Reading a designed interface: a minibinder on 6-pyruvoyl tetrahydrobiopterin synthase

The target is 6-pyruvoyl tetrahydrobiopterin synthase from Mucoromycotina, an enzyme of tetrahydrobiopterin biosynthesis. The sequence used may be one domain of it.

Target sequence: MAPVSYITRAQSFSAAHRLHSPHLTDEANLALYGKCNHPNYHGHNYKVEITLKGEINPSNGMVMNLVDLKECIKHAVLDPLDHKNLDLDVDFFRKNPSTTENLAVYIWRNFQYHFARHSAWRTSSASLYRVRIQETDLNSVEYFGEGEENNQESLPDVEFDNRRHA

The binder is a single chain of 79 residues.

Starting binder sequence: DDYENDIFLGYIYVRDKKNRKVDVVIVLRKDDSGKPYFVAIVKKVSTAEREEVSFDTLKELKKYIKENFKGKPVKRLGL

A model of the two together, with the target as the first chain:
């Protein structure tokens, strides 16, 4: 029986956003989100942790090659998010408020999209276990993919795929 | 070595018939003579167990997928 381990790689990125729901009035948005609703946007230096769970491969001692993990994180996190406005530059956030919770869902789905297509997925037992986002020193979110198994959309969902083909 | 030549066909994240969460990738792979065949690679998320199942035909692949996974898995894979 091969030992099972969890590996984590962190990645920082910077982005601007505004918390605003198209389902609420301007008054309700201001009351709900307060300063985060300011129309001029604001920014965070996010730190994202991607955690994979898998068996340690006895031939090379790895759960997954960290070069491949870095590559998947670059495509799933840096390329679409770094130095971007979440609400203006990322189609997912046109329909979803850019809360840290929804950012974790976006990153989960986008990582799965890139990882599933990468040969490292096929050559390992590794699975995405957790996306953790630290928004500030005091605020963080963890997403373990609960509910993703009920998602009726392709992986990633059509919105991410349309952005690549548009 | 043959995994680098695999052609990605689809991915789903679903529950199997025992209600376990699984990641499934479908690829087209070639044998030593260059003949293509289908492979379903299944990872059981909670246990890190990994299995491969091979099929000579699309019909056999679709039957396997329909019998083993919940929620319209053939449709979700685009098969």
């Amino acid at each position: 029986m091969a030992p099972v381990s969890y590996i984590t790689r962190a990645q920082s990125f910077s982005a601007a956003h505004r918390l605003h729901s198209p389902h609420l009035t301007d008054e309700a948005n201001l009351a709900l989100y307060g300063k985060c609703n300011h129309p001029n946007y604001h920014g965070h230096n996010y730190k994202v942790e991607i955690t994979l769970k898998g068996e340690i491969n006895p031939s090379n001692g790895m759960v997954m090659n960290l070069v491949d993990l870095k590559e998947c994180i670059k495509h799933a996190v840096l390329d679409p998010l770094d130095h971007k406005n979440l609400d203006l530059d990322v189609d997912f956030f046109r329909k979803n408020p850019s809360t840290t919770e929804n950012l974790a869902v976006y990153i989960w789905r986008n990582f799965q999209y890139h990882f599933a297509r990468h040969s490292a997925w096929r050559t390992s037992s590794a699975s995405l276990y957790r996306v953790r986002i630290q928004e500030t020193d005091l605020n963080s979110v963890e997403y373990f993919g609960e509910g993703e198994e009920n998602n009726q959309e392709s992986l990633p969902d059509v919105e991410f795929d349309n952005r690549r083909h548009a | 070595d043959d995994y680098e030549n695999d052609i990605f066909l689809g991915y789903i994240y679903v529950r199997d018939k025992k209600n376990r969460k699984v990641d499934v990738v479908i690829v087209l792979r070639k044998d030593d003579s260059g003949k293509p065949y289908f492979v379903a690679i299944v990872k059981k998320v909670s246990t890190a167990e990994r299995e491969e199942v091979s099929f000579d035909t699309l019909k056999e692949l679709k039957k396997y997928i329909k019998e083993n996974f919940k929620g319209k898995p053939v449709k979700r894979l685009g098969l």

The site combines several surfaces of the target: a helix carrying W108, Q112, A116 and R117, the stretch from W121 to A126, an acidic patch at E148 and E149, and a strand around K53 to E55. The starting binder meets them mostly with its β-strands. Its K43 reaches backbone groups in the W121 to A126 stretch, its Y11 lies against the helix, its R15 pairs with E149, and its D6 pairs with R122.

Every structure and every verdict on binding below is a computer prediction; no experiment supports them. Each step tests mutations on the template, meaning the best design so far.

1. What follows from K to F at position 43 together with A to H at position 48? In the template, K43 hydrogen-bonds to the backbone of the target's W121, S124 and A126, while the small A48 sits against G54. The modelled interaction gets much weaker, so the template stays. F43 still packs on W121 and S125 and adds S127, but its hydrogen bonds are gone, probably because a phenylalanine side chain has no polar group to make them. H48 gains contacts with E55 and S125, which do not make up the difference.

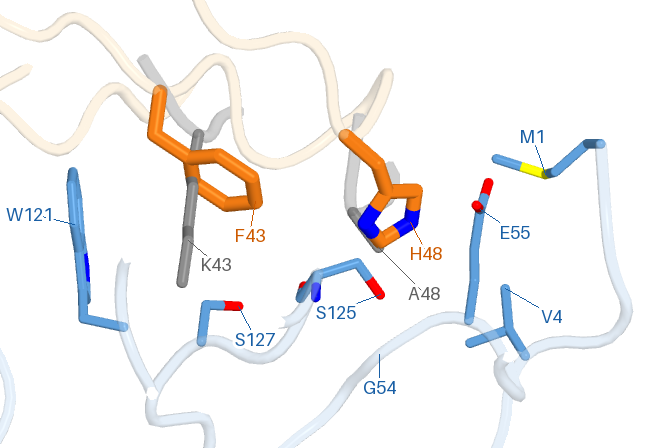
K43F and A48H, with the old side chains in gray, the new ones in orange and target residues including W121, S125, G54 and E55 in blue. In every panel, a dashed line is a polar contact in that particular model; the text follows the consensus of the predictions, so the two can differ.

2. Can the helix contact take a larger ring, with Y to W at position 11, alongside A to I at position 48? Y11 hydrogen-bonds to the target's Q112 and packs on Q112, A116 and L155; A48 rests on G54. The pair is expected to reduce affinity sharply, and the template is kept. W11 holds on to A116 alone, while I48 touches K53 and E55. The bulkier indole may fit this spot poorly, though the mutation at position 48 shares the blame.

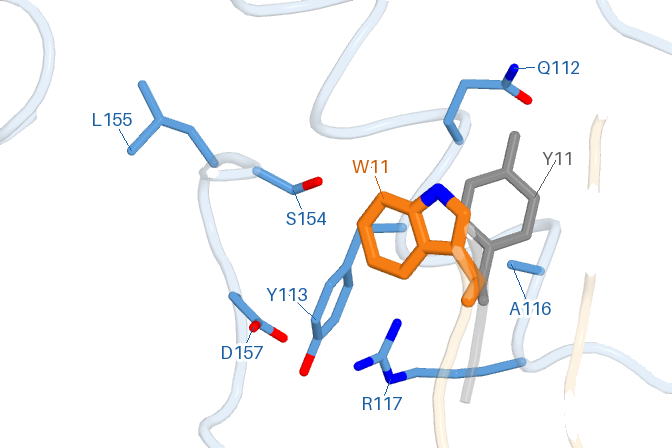
Y11W beside the target's Q112, A116, R117 and L155.

3. What if position 43 becomes purely hydrophobic, K to I, while T47, which has no lasting contact with the target, becomes E? The modelled interaction is far weaker, and the template is unchanged. The prediction gives no reliable placement for this variant, so its new contacts cannot be read. Isoleucine cannot replace the hydrogen bonds of K43, which may contribute, but T47E is not separated from it.

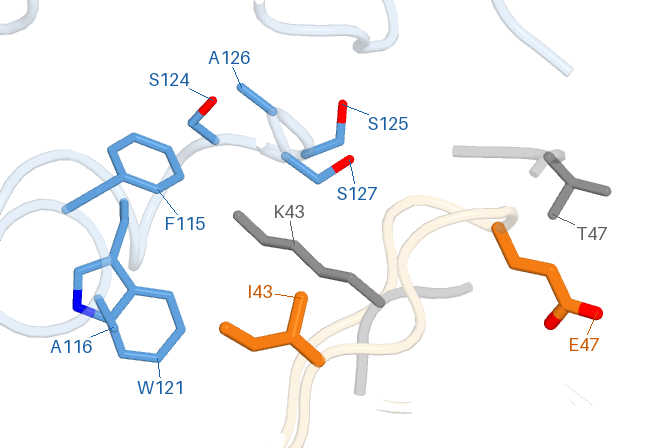
K43I and T47E, with the target's W121, S124, S125 and A126 among the residues drawn.

4. How much does charge matter near the acidic patch? Here R becomes Y at position 15, where the arginine forms a salt bridge with the target's E149, and K becomes L at position 21, where the lysine only grazes E146 and E149. Predicted affinity falls, and the template carries on as before. Y15 still packs on E149, but a neutral side chain cannot keep the salt bridge, a likely part of the loss. L21 makes only slight contact with E149.

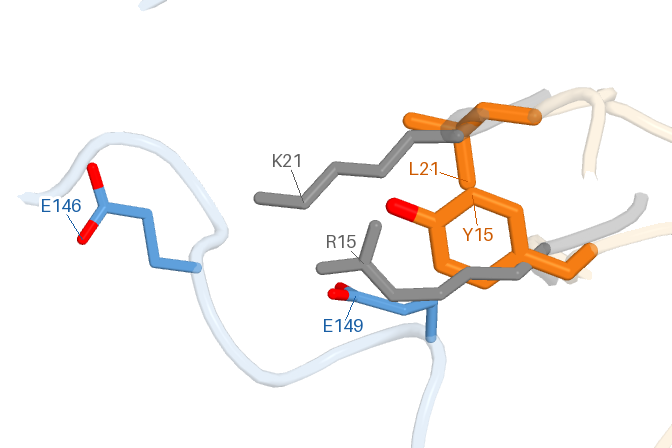
R15Y and K21L near the target's E146 and E149.

5. Do F to M at position 8 and R to E at position 76 suit the site? F8 packs on the target's A116 and R117, and the side chain of R76 hydrogen-bonds to the backbone of N151. Together they weaken the modelled interaction greatly, so neither is carried forward. M8 keeps both of its neighbors, whereas E76 finds no stable partner. Reversing the charge at position 76, close to the target's acidic patch, may be unfavorable, but the whole pose also shifts.

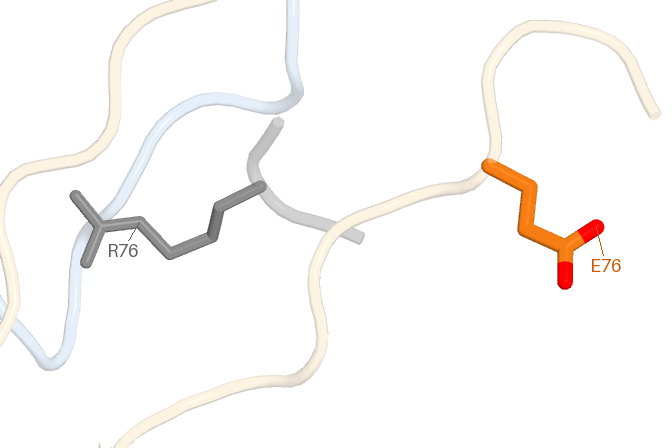
R76E, with the old binder laid onto the new pose; no target residue is near enough to be drawn.

6. What does a hydroxyl add at position 8, F to Y, when position 21 changes from K to R? F8 packs on the target's A116 and R117, and K21 barely reaches E146 and E149. This time the modelled interaction gets stronger, and the design with Y8 and R21 becomes the template. Y8 keeps the same packing. R21 now packs on W108 and hydrogen-bonds to the backbone of L128, plausibly helped by arginine's larger polar group, though the two mutations are not tested apart.

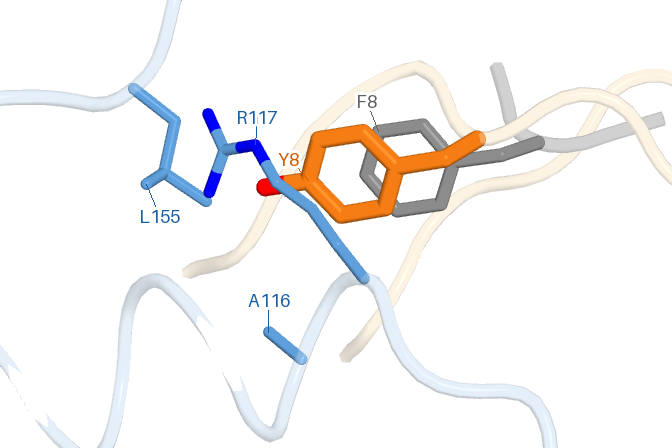
F8Y beside the target's A116, R117 and L155.

7. Does Y to W at position 11 fare differently on the new template, now paired with A to E at position 48? Y11 still contacts the target's Q112, A116 and L155, and A48 packs on V4 and G54. Affinity is again expected to drop steeply, and the template holds. W11 retains only Q112. E48 forms a salt bridge with K53, yet nearby backbone hydrogen bonds from the binder's V45 and S46 to that same lysine disappear, so the new charge pair may come at their expense.

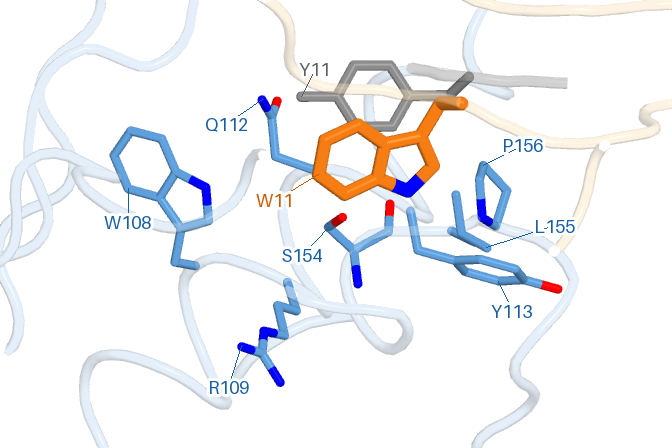
Y11W with the target's W108, Q112, Y113 and L155 among the residues drawn.

8. What happens when Y becomes V at position 13 and D becomes E at position 23? The side chain of Y13 hydrogen-bonds to the backbone of the target's G145 and packs on E148 and E149; D23 hydrogen-bonds to Q112. The modelled interaction weakens by a wide margin, leaving the template in place. V13 still packs on both glutamates, but valine has no hydroxyl to keep the side-chain hydrogen bond, a possible cause. E23 keeps Q112 and adds W121, so the longer acid loses no direct contact.

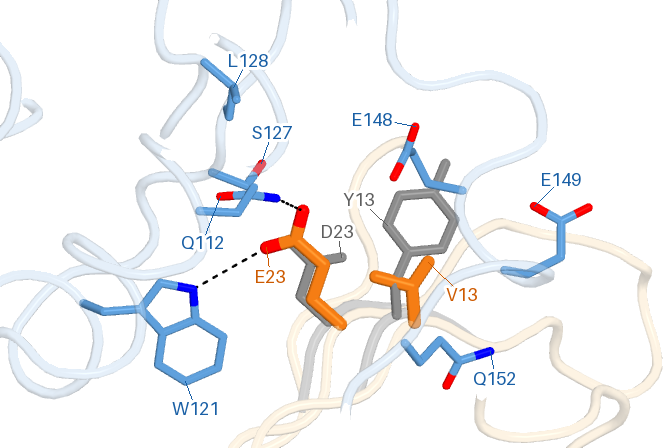
Y13V and D23E, with the target's Q112, W121, E148 and E149 among the residues drawn.

9. Is positive charge alone enough at position 43? K becomes R there, while position 8 returns from Y to F. K43 hydrogen-bonds to the backbone of the target's W121, S124 and A126, and Y8 packs on A116 and R117. Predicted affinity is much lower, and the template keeps K43 and Y8. R43 retains only the hydrogen bond to A126, so the larger arginine may fit less well than lysine. F8 keeps its packing and adds Y113, but its share of the loss is unknown.

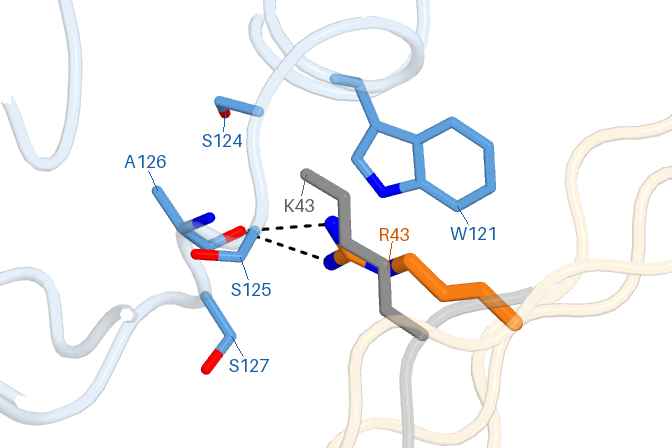
K43R beside the target's W121, S124, S125 and A126.

10. Would more hydrophobic surface help, with V to I at position 45 and R to Y at position 76? V45 packs on the target's S127 and its backbone hydrogen-bonds to K53; R76 packs on S154. The change is expected to reduce affinity, so the template stands. I45 keeps both contacts and adds Y129, while Y76 moves onto R109, Q112 and Y113. These added contacts do not explain the decline.

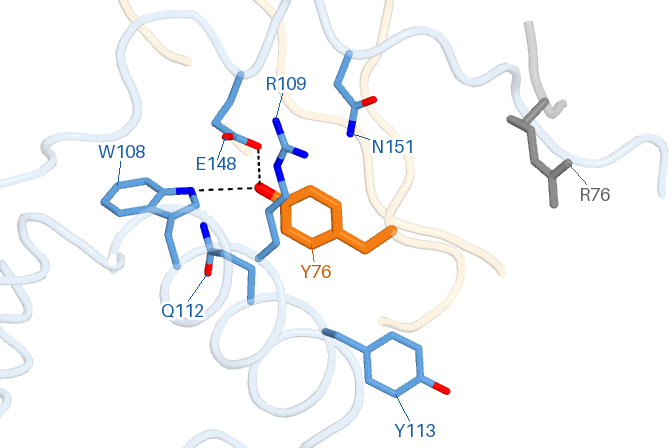
R76Y, with the old binder laid onto the new pose and the target's R109, Q112, Y113 and N151 among the residues drawn.

11. What if position 11 loses its hydroxyl but keeps its ring, Y to F, while G becomes N at position 71? Y11 hydrogen-bonds to the target's Q112 and packs on Q112, A116 and L155; G71 has no lasting contact. The modelled interaction gets stronger, and F11 and N71 join the template. F11 packs on Q112, A116 and W121, a mostly hydrophobic setting that may suit a plain ring. The binder's Y13 now hydrogen-bonds to Q112 and W108. N71 only brushes Q152, and its contribution is not isolated.

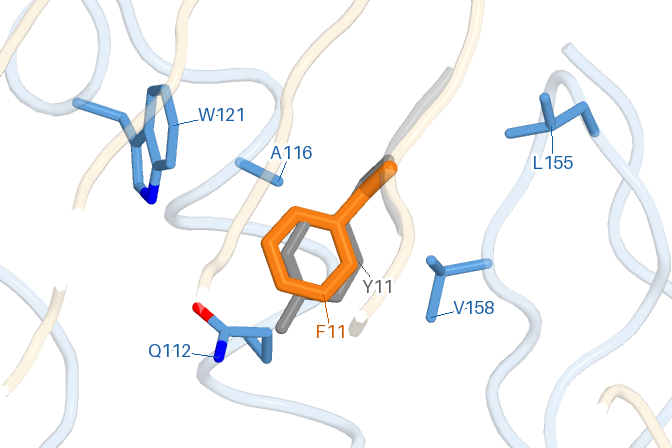
Y11F beside the target's Q112, A116, W121 and L155.

12. Can mutations away from the contacts matter? V becomes T at position 14 and D becomes K at position 56; neither original residue holds a lasting contact with the target. The modelled interaction nevertheless gets weaker, and the template is retained. Neither new side chain gains a partner, but the pose shifts and R21 loses W108 and the backbone of L128. The contacts do not show which mutation is responsible.

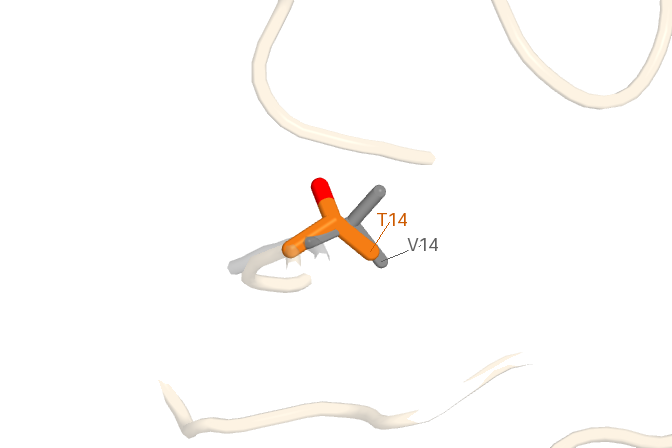
V14T, with no target residue near enough to be drawn.

13. Does V to T at position 14 behave differently beside Y to F at position 37, another residue without a lasting target contact? Predicted affinity declines here too, and the template does not change. Both new residues remain clear of the target. R21 again leaves W108 and L128, this time hydrogen-bonding to the backbone of F144. Why the pose moves is not evident from direct contacts.

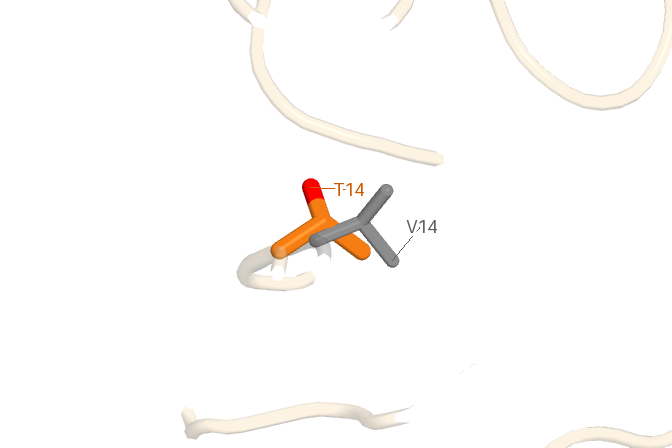
V14T in the variant that also carries Y37F, with no target residue near enough to be drawn.

14. And with S to K at position 33, again from a residue that does not hold the target, alongside V to T at position 14? The pair is expected to reduce affinity, so the template remains. T14 makes a faint contact with the target's E149, and K33 makes none. R21 gives up W108 and L128 once more. Three different partners have now accompanied V14T with a similar result, which points towards position 14 without proving its role.

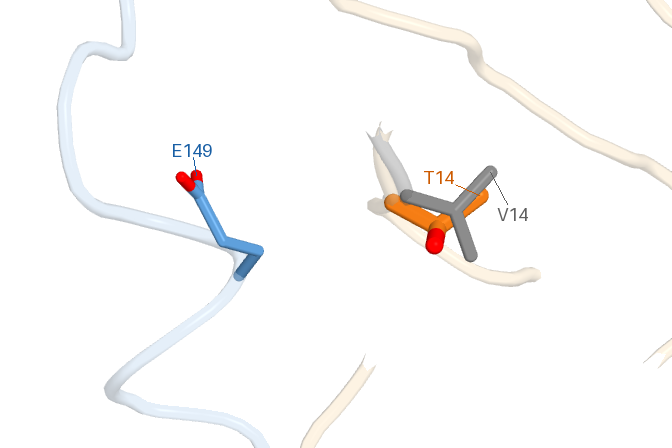
V14T near the target's E149.

15. Do small changes at the edge register, with K to R at position 66 and K to N at position 72? K66 has no lasting contact, and K72 only skims the target's E149 and N150. The modelled interaction is essentially unchanged, and the template is kept. N72 loses that faint contact, and R66 gains none. Contacts with L155 from the binder's I12 and K62 also vanish, without a clear effect on the prediction.

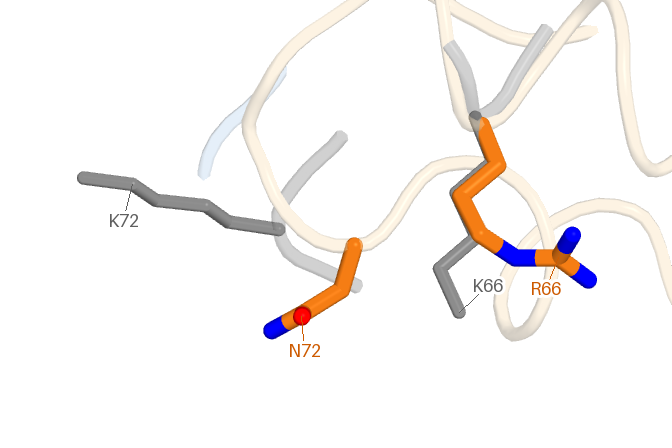
K72N and K66R, with the old binder laid onto the new pose and no target residue near enough to be drawn.

The best design overall is therefore the template from step 11, predicted to bind better than the start. It differs by four mutations: F8Y, Y11F, K21R and G71N.

Final binder sequence: DDYENDIYLGFIYVRDKKNRRVDVVIVLRKDDSGKPYFVAIVKKVSTAEREEVSFDTLKELKKYIKENFKNKPVKRLGL

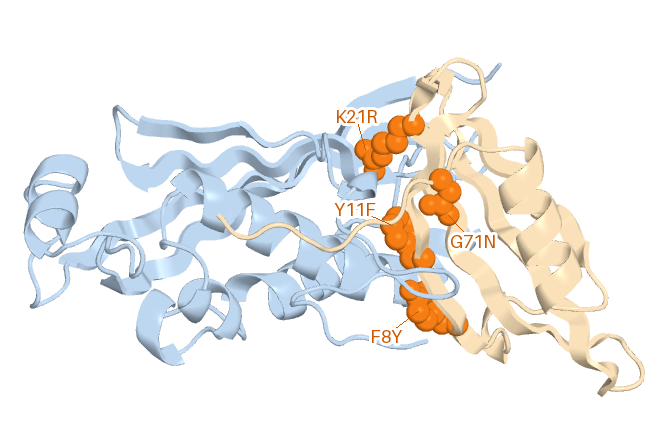
The whole final complex, with the target in pale blue, the binder in pale orange and the side chains that differ from the start as orange spheres.

What does this target want from a binder? The predictions favor lysine at position 43, where it hydrogen-bonds to the backbone of W121, S124 and A126. Phenylalanine, isoleucine and arginine all accompany large losses there, though always with a second mutation. At position 11, against Q112 and A116, a single aromatic ring looks best: phenylalanine appears in an improved design, while tryptophan fares badly twice.

Near the acidic patch, positive charge at position 15 seems worth keeping for E149, and tyrosine at position 13 looks preferable to valine. Arginine at position 21 can reach W108 and L128, and it arrives in an improved design together with tyrosine at position 8. At position 76, neither glutamate nor tyrosine helps in the combinations tried.

Position 48, beside G54, appears to favor small alanine; histidine, isoleucine and glutamate all come with large losses, even when they add contacts. Valine at position 14 also looks worth keeping, although the reason is unclear. The binder's D6, paired with R122, and its V25 and I41, packed around W121, belong to the final interface but are never tested. Overall, the predictions favor preserving well-placed polar contacts over simply adding bulk, and they caution that a new contact does not by itself mean stronger binding.